# Side-chain requirements for a nanobody against an aldehyde-activating protein

The binding site on the aldehyde-activating protein from Pasteurellaceae posed a problem of mixed chemistry. Leucines and aromatic rings lay beside charged and polar groups, so a nanobody had to cover nonpolar surface while compensating for the water it stripped from the rest. All structures and binding effects described here were inferred by computation, not measured.

Target sequence: MKGKCLCGLVSISIPENKNVHACHCGNCVRWSGSPLFSLSYQQKLDISGEDFIQCYQSSEWAERAFCKKCGTHLYYHLLGTNNYELSAGLFCSENEFTLEQEIYIDSKPSFYYLGNNVPKLTEKEFLKTLGLI

Starting nanobody: QVQLVESGGGVVQPGRSLRLSCAASGFTYYTYREGWYRQAPGKQRELVASINNAKNTINYADSVKGRFTISRDNSKNTMYLQMNSLKPEDTAVYYCAKQVVAIFDPVIWLWGQGTQVTVSS

In silico complex, binder last:
Amino acid sequence: MKGKCLCGLVSISIPENKNVHACHCGNCVRWSGSPLFSLSYQQKLDISGEDFIQCYQSSEWAERAFCKKCGTHLYYHLLGTNNYELSAGLFCSENEFTLEQEIYIDSKPSFYYLGNNVPKLTEKEFLKTLGLI
Amino acid sequence: QVQLVESGGGVVQPGRSLRLSCAASGFTYYTYREGWYRQAPGKQRELVASINNAKNTINYADSVKGRFTISRDNSKNTMYLQMNSLKPEDTAVYYCAKQVVAIFDPVIWLWGQGTQVTVSS
């Protein structure tokens, strides 16, 4: 499936993926103006228009990328790896998506709720599902 | 559940060598930093050697620099500490540890149970 930024200068191609996560953490909400709806991807990205990508290193371990012409948010990237969280909105016309879960619900602003009947995990609960605690 | 298991500890004479191994099982998460720490009785746990995977750097404590070498075999999901020219001051429980990153945040420490190294004449 193929996703693009608003101005079309950046496009990203990945195998079909219908599973969306919603992240309510403070950094994702500040970056997106909303929860970040993302698709997980663990391979080298197939990108057209890479010269138009601007990255911001948001932590010691991660960067967030956006189109430098139109500002469309592209992905979160774990530095030194092929682990990406792609903005689901890049592919909104290409695929039918399913919300799989919400994470960091304990950090969610109080003014909204998602109506989907899916797991809503606090940080501690999410780490527990990963076997980390 | 993710587990880290150390092996290779023991009792050795000063000047001898040991090689510690840390096997990780059930582990599929990004490791931001990994390494070896040690704790002697009545002392704080201290860094011995570490790998920072985001910066591709290796750090050693001054007390072990030139004597100890950290390495990793990704095909076996195993980290090693080669300890040469051992001194009585190296006597401690040695722990392998990994700092892992869950999606977006947070950073979590995973620890092994430890392996005893005793250097005595």

Residues were numbered sequentially along each chain, not by an antibody scheme. Each mutant was compared with its parent sequence, the best design up to that point.

## Y29F

With Y29F swapped in, the nanobody was predicted to bind much like the parent sequence, which was kept. The CDR1 tyrosine had touched target L130 and L132 and hydrogen-bonded to the L130 backbone. Phenylalanine could not be placed reliably.

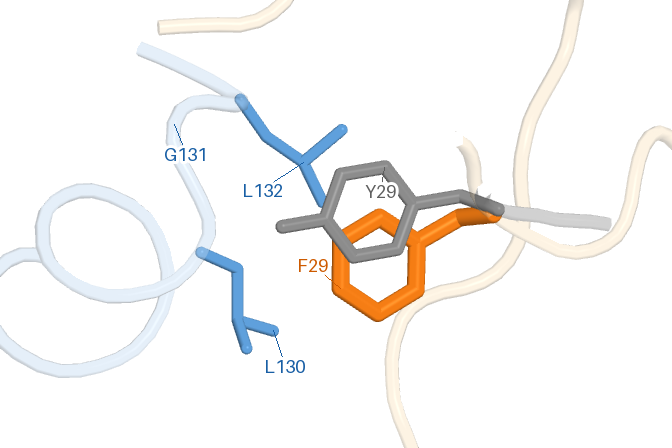
Binder Y29F, with the old side chain gray, the new one orange, and target L130, G131 and L132 blue. These views use one predicted model apiece and draw its polar contacts as dashes; a bond that most other predictions lack is treated as absent in the text.

## I108F

The computed outcome for I108F was a wash, and the edit was dropped. The CDR3 isoleucine had rested on target L127, but the ring's position was too uncertain to interpret.

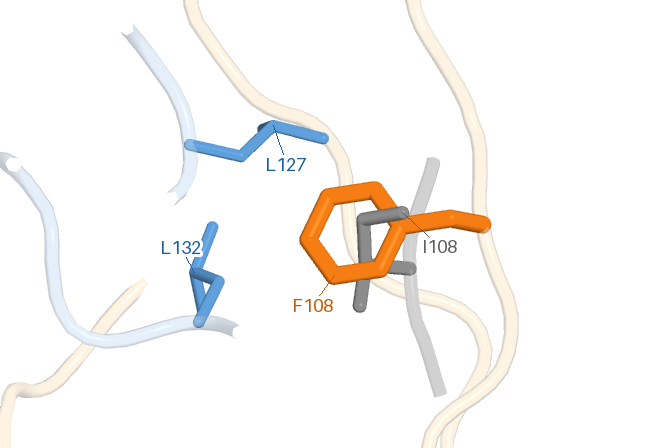
Binder I108F with target L127 and L132.

## Y30I and F104Y

Together, Y30I and F104Y were predicted to disfavor complex formation, and neither was kept. Binder Y30 had contacted target L78, while binder F104 had sat among target C23, C28, L36, Y76 and E85. Neither replacement was modelled with confidence, leaving the loss unexplained.

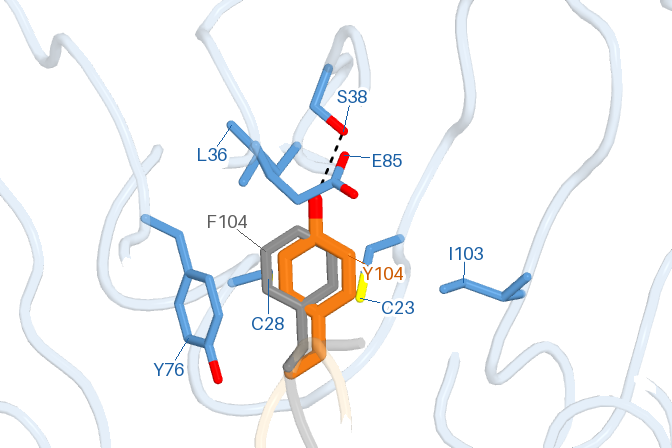
Binder F104Y with target C23, C28, L36, Y76 and E85.

## I103K

Swapping in I103K gave a far stronger predicted binder, which became the parent sequence. The CDR3 isoleucine had lain against target E85 and F126. Lysine preserved those contacts and a backbone hydrogen bond to target Y104, reached target I103, and added a salt bridge to E85 and a hydrogen bond to target H21. Its hydrocarbon stem plausibly maintained the packing while its amine paired with the acid.

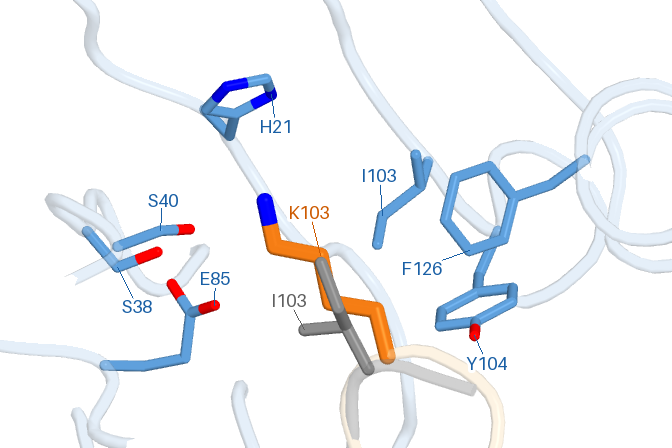
Binder I103K with target H21, E85, I103, Y104 and F126.

## P106S

Relative to the parent sequence, P106S was a predicted gain and was carried forward. Both residues at this CDR3 position touched target Y104 and E123, but serine also hydrogen-bonded to E123, suggesting that a hydroxyl suited this polar spot. Nearby, binder I108 left target L127, and both it and binder L110 gained contact with target L132.

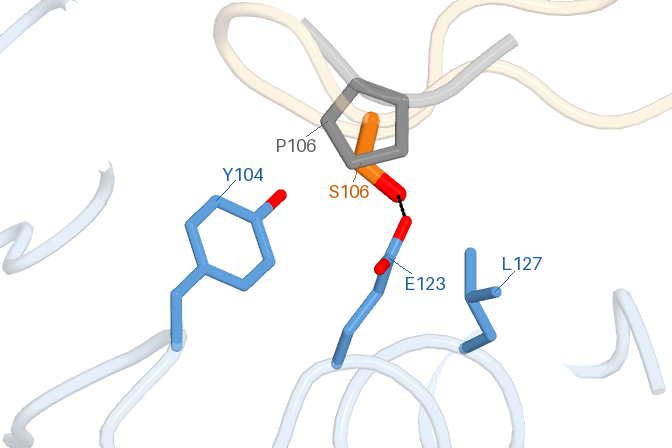
Binder P106S with target Y104, E123 and L127.

## Y29F and L110R

In the model, Y29F with L110R disfavored complex formation, so both were discarded. Binder F29 lost target L130 but still touched L132. In CDR3, arginine exchanged leucine's nonpolar contact with target L132 for a hydrogen bond to its backbone. Since Y29F alone had been neutral earlier, the likelier cause was arginine's charge beside a leucine patch.

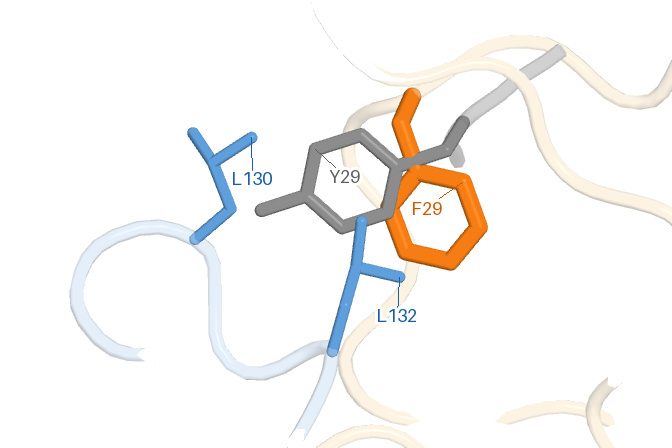
Binder Y29F with target L130 and L132.

## Y32L and K103L

With Y32L and K103L introduced, predicted binding matched that of the parent sequence, which stood. Binder L32 in CDR1 still touched target E60 and W61 but lost the hydrogen bond to E60, a bond now supplied by binder N52. Binder L103 lay against target E85, I103 and F126 without a salt bridge. Either that bridge was dispensable or other changes offset its loss.

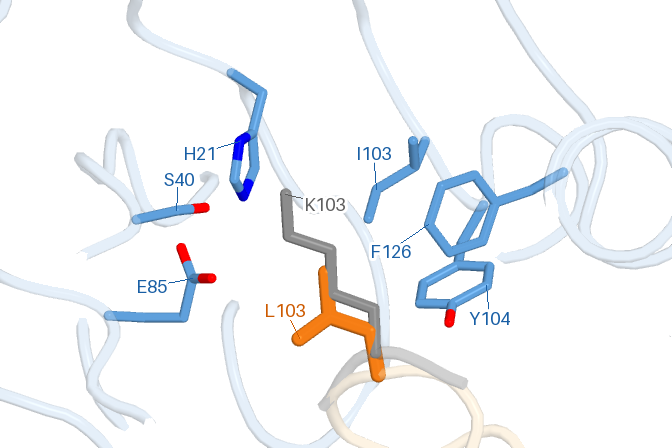
Binder K103L with target E85, I103, Y104 and F126.

## Y29T and S106T

The modelled result for Y29T with S106T was neither gain nor loss, and the pair was not adopted. Binder T29 retained only a contact with target L130, without the hydrogen bond. Binder T106 hydrogen-bonded to target Y104 instead of E123, consistent with either small alcohol serving there.

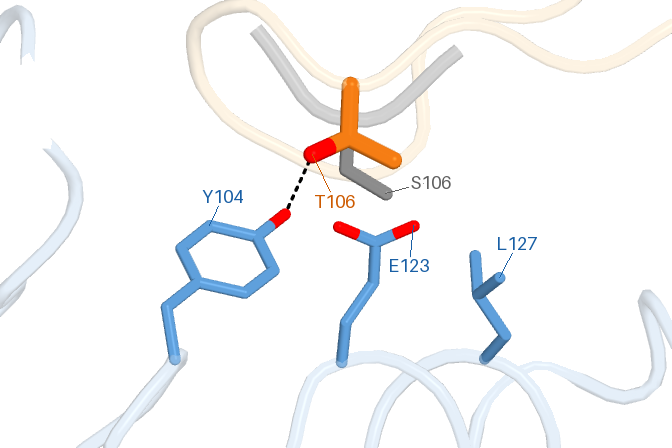
Binder S106T with target Y104, E123 and L127.

## Y30M and R33H

The CDR1 edits Y30M and R33H were expected to leave complex formation unaffected and were set aside. Methionine kept tyrosine's contacts with target L78 and T81 but not its hydrogen bond to the L79 backbone. Histidine gave up arginine's salt bridge to target E60 and found no stable partner. Neither polar link appeared essential.

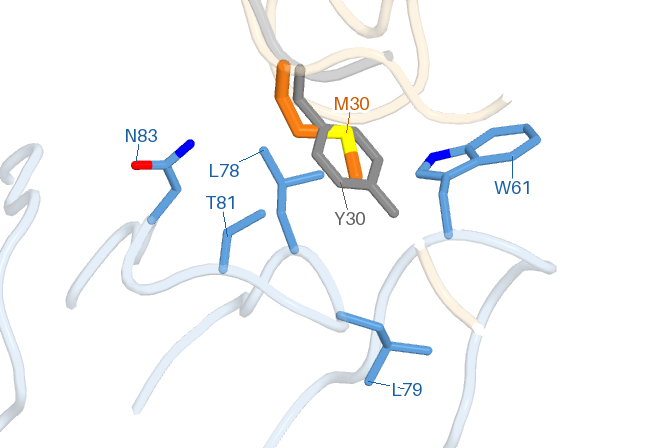
Binder Y30M with target L78, L79 and T81.

## D105Y

Introducing D105Y produced a weaker predicted binder, so aspartate stayed. This CDR3 acid had hydrogen-bonded to target N27 and W61 and formed a salt bridge with R64. Tyrosine instead lay against target C25, Y104 and E123, and binder F104 lost its backbone hydrogen bond to target Y76. The new packing apparently could not replace the polar network.

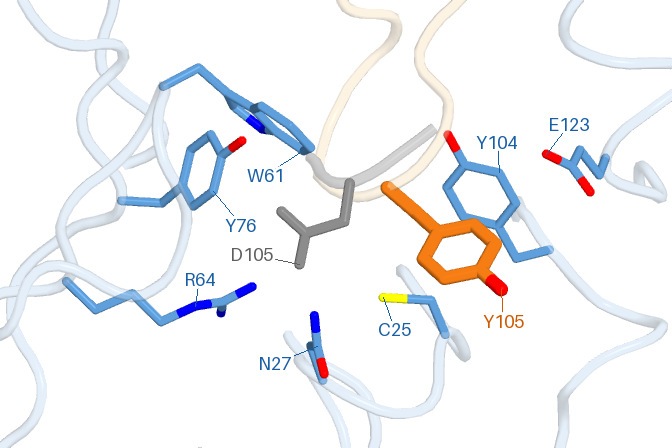
Binder D105Y with target C25, N27, W61, R64, Y104 and E123.

## A54L and V107S

The computed outcome for A54L with V107S was a gain, and both entered the parent sequence. In CDR2, alanine had only grazed target E60 and W61, whereas leucine reached target L79. In CDR3, serine kept valine's contact with target W61. Binder Y30 lost its hydrogen bond to target L79, and binder S106 its packing against target E123. The new leucine pairing may have helped, but neither edit was tested alone.

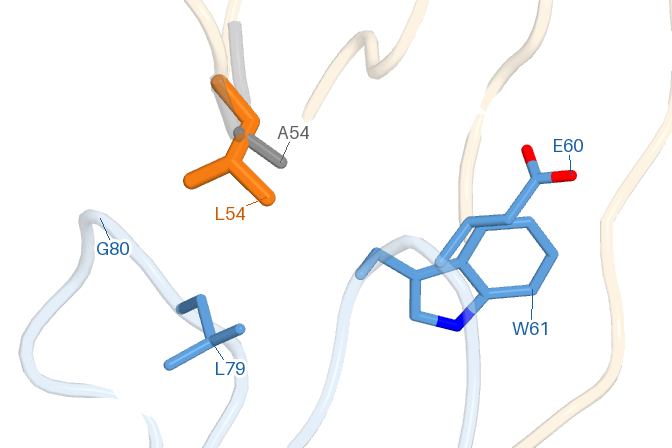
Binder A54L with target E60, W61 and L79.

## L54W

L54W was predicted to hinder complex formation and was rejected. Tryptophan touched target L79 just as leucine had, so the contacts did not explain the loss. The rigid ring may have been harder to accommodate.

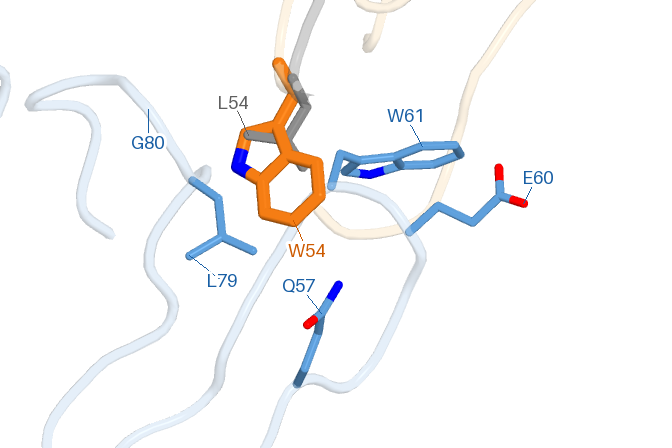
Binder L54W with target E60, W61, L79 and G80.

## D105H

With D105H in place, the nanobody ended up weaker in the prediction, and the edit was dropped. Histidine hydrogen-bonded to target N27 and R64 and touched C25, but aspartate's salt bridge to R64 was gone. Hydrogen bonding seemed a poor substitute for negative charge.

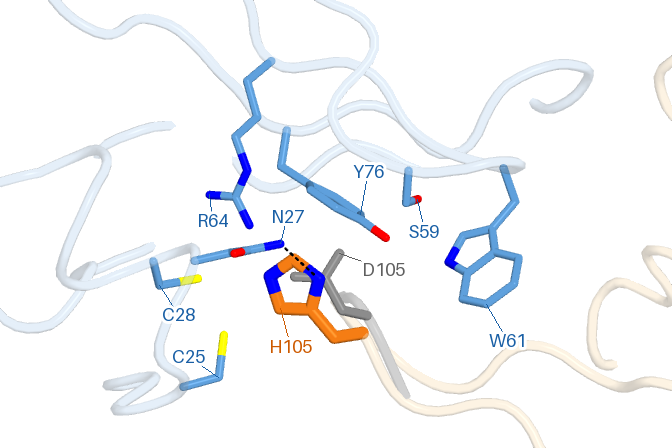
Binder D105H with target C25, N27 and R64.

## V101D

Against the parent sequence, V101D was a large predicted loss, and valine remained. This CDR3 residue had nestled against target W61 and L78, whereas aspartate touched only L78. Binder K103 also lost its contact with target I103 and its backbone hydrogen bond to target Y104. A carboxylate on this nonpolar surface probably paid heavily for shedding water and unsettled the loop.

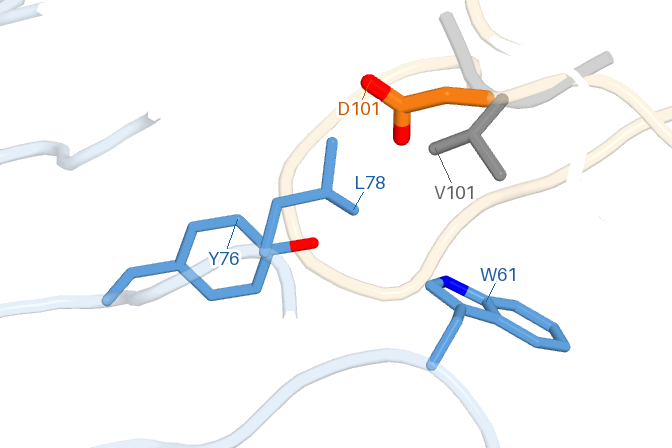
Binder V101D with target W61, Y76 and L78.

## V100L and F104Y

The CDR3 pair V100L and F104Y disfavored the modelled complex and was not retained. Leucine only brushed target L132, against which valine had packed. Tyrosine kept phenylalanine's contacts and added a hydrogen bond to target S38, while binder K103 lost contact with target I103. Both mutants containing F104Y fared worse, hinting at a cost for burying the hydroxyl, although neither isolated it.

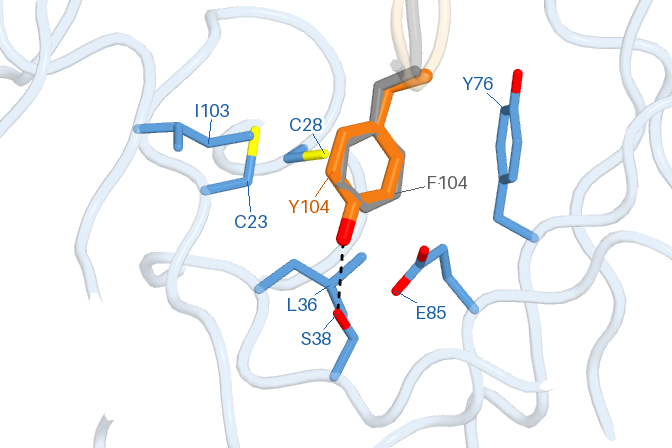
Binder F104Y with target C23, C28, L36, S38 and Y76.

## Y29F

Swapped into the current parent sequence, Y29F left predicted binding about the same and was not kept. Phenylalanine preserved tyrosine's contacts with target L130 and L132 but lost the hydrogen bond to the L130 backbone, and binder I108 slipped off L132. The hydroxyl apparently contributed little.

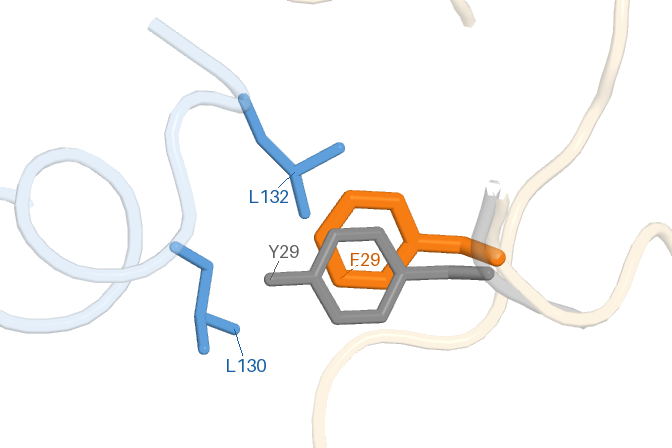
Binder Y29F with target L130 and L132.

## D105N

The predicted outcome for D105N was a loss, leaving the parent sequence unchanged. Asparagine still touched target N27 but formed neither the hydrogen bond to it nor the salt bridge to target R64. Because the amide nearly matched aspartate in size, the missing charge was the likeliest cause.

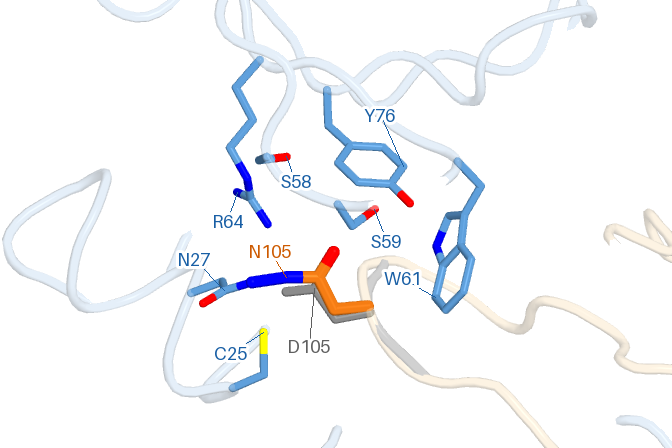
Binder D105N with target N27, W61 and R64.

## A54L, I103K, P106S and V107S combined

The best design carried these four edits and ranked far above the start in predicted binding, with an interface modelled at moderate confidence.

Final sequence: QVQLVESGGGVVQPGRSLRLSCAASGFTYYTYREGWYRQAPGKQRELVASINNLKNTINYADSVKGRFTISRDNSKNTMYLQMNSLKPEDTAVYYCAKQVVAKFDSSIWLWGQGTQVTVSS

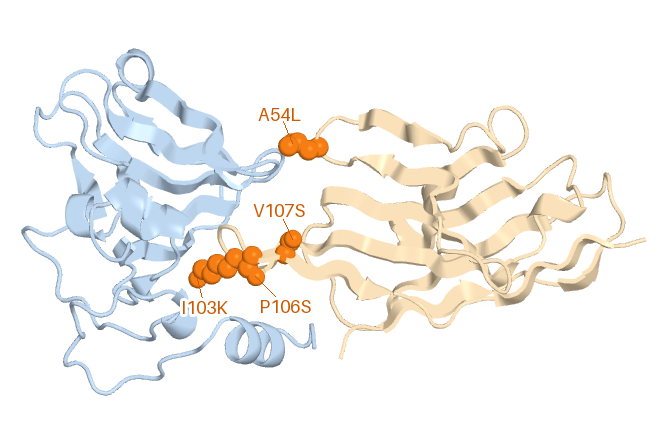
The whole final complex, with the target pale blue, the binder pale orange and side chains differing from the start as orange spheres.

The predictions favored an interface carried by CDR3. It combined a nonpolar valine at binder position 101 against target W61 and L78, phenylalanine at 104 among target C23, C28, L36 and Y76, and aspartate at 105 facing target R64. At binder position 103, lysine beside target E85 was much preferred to isoleucine, although leucine was tolerated alongside Y32L. A small hydroxyl-bearing residue suited position 106 near target E123, and leucine at 54 with serine at 107 was favored as a pair. CDR1 appeared more permissive.

Above all, the predictions argued against placing an acid at binder position 101. They also disfavored removing the charge at 105 and using tryptophan at 54. Tyrosine at 104 and arginine at 110 looked best avoided too, though that evidence came only from paired edits.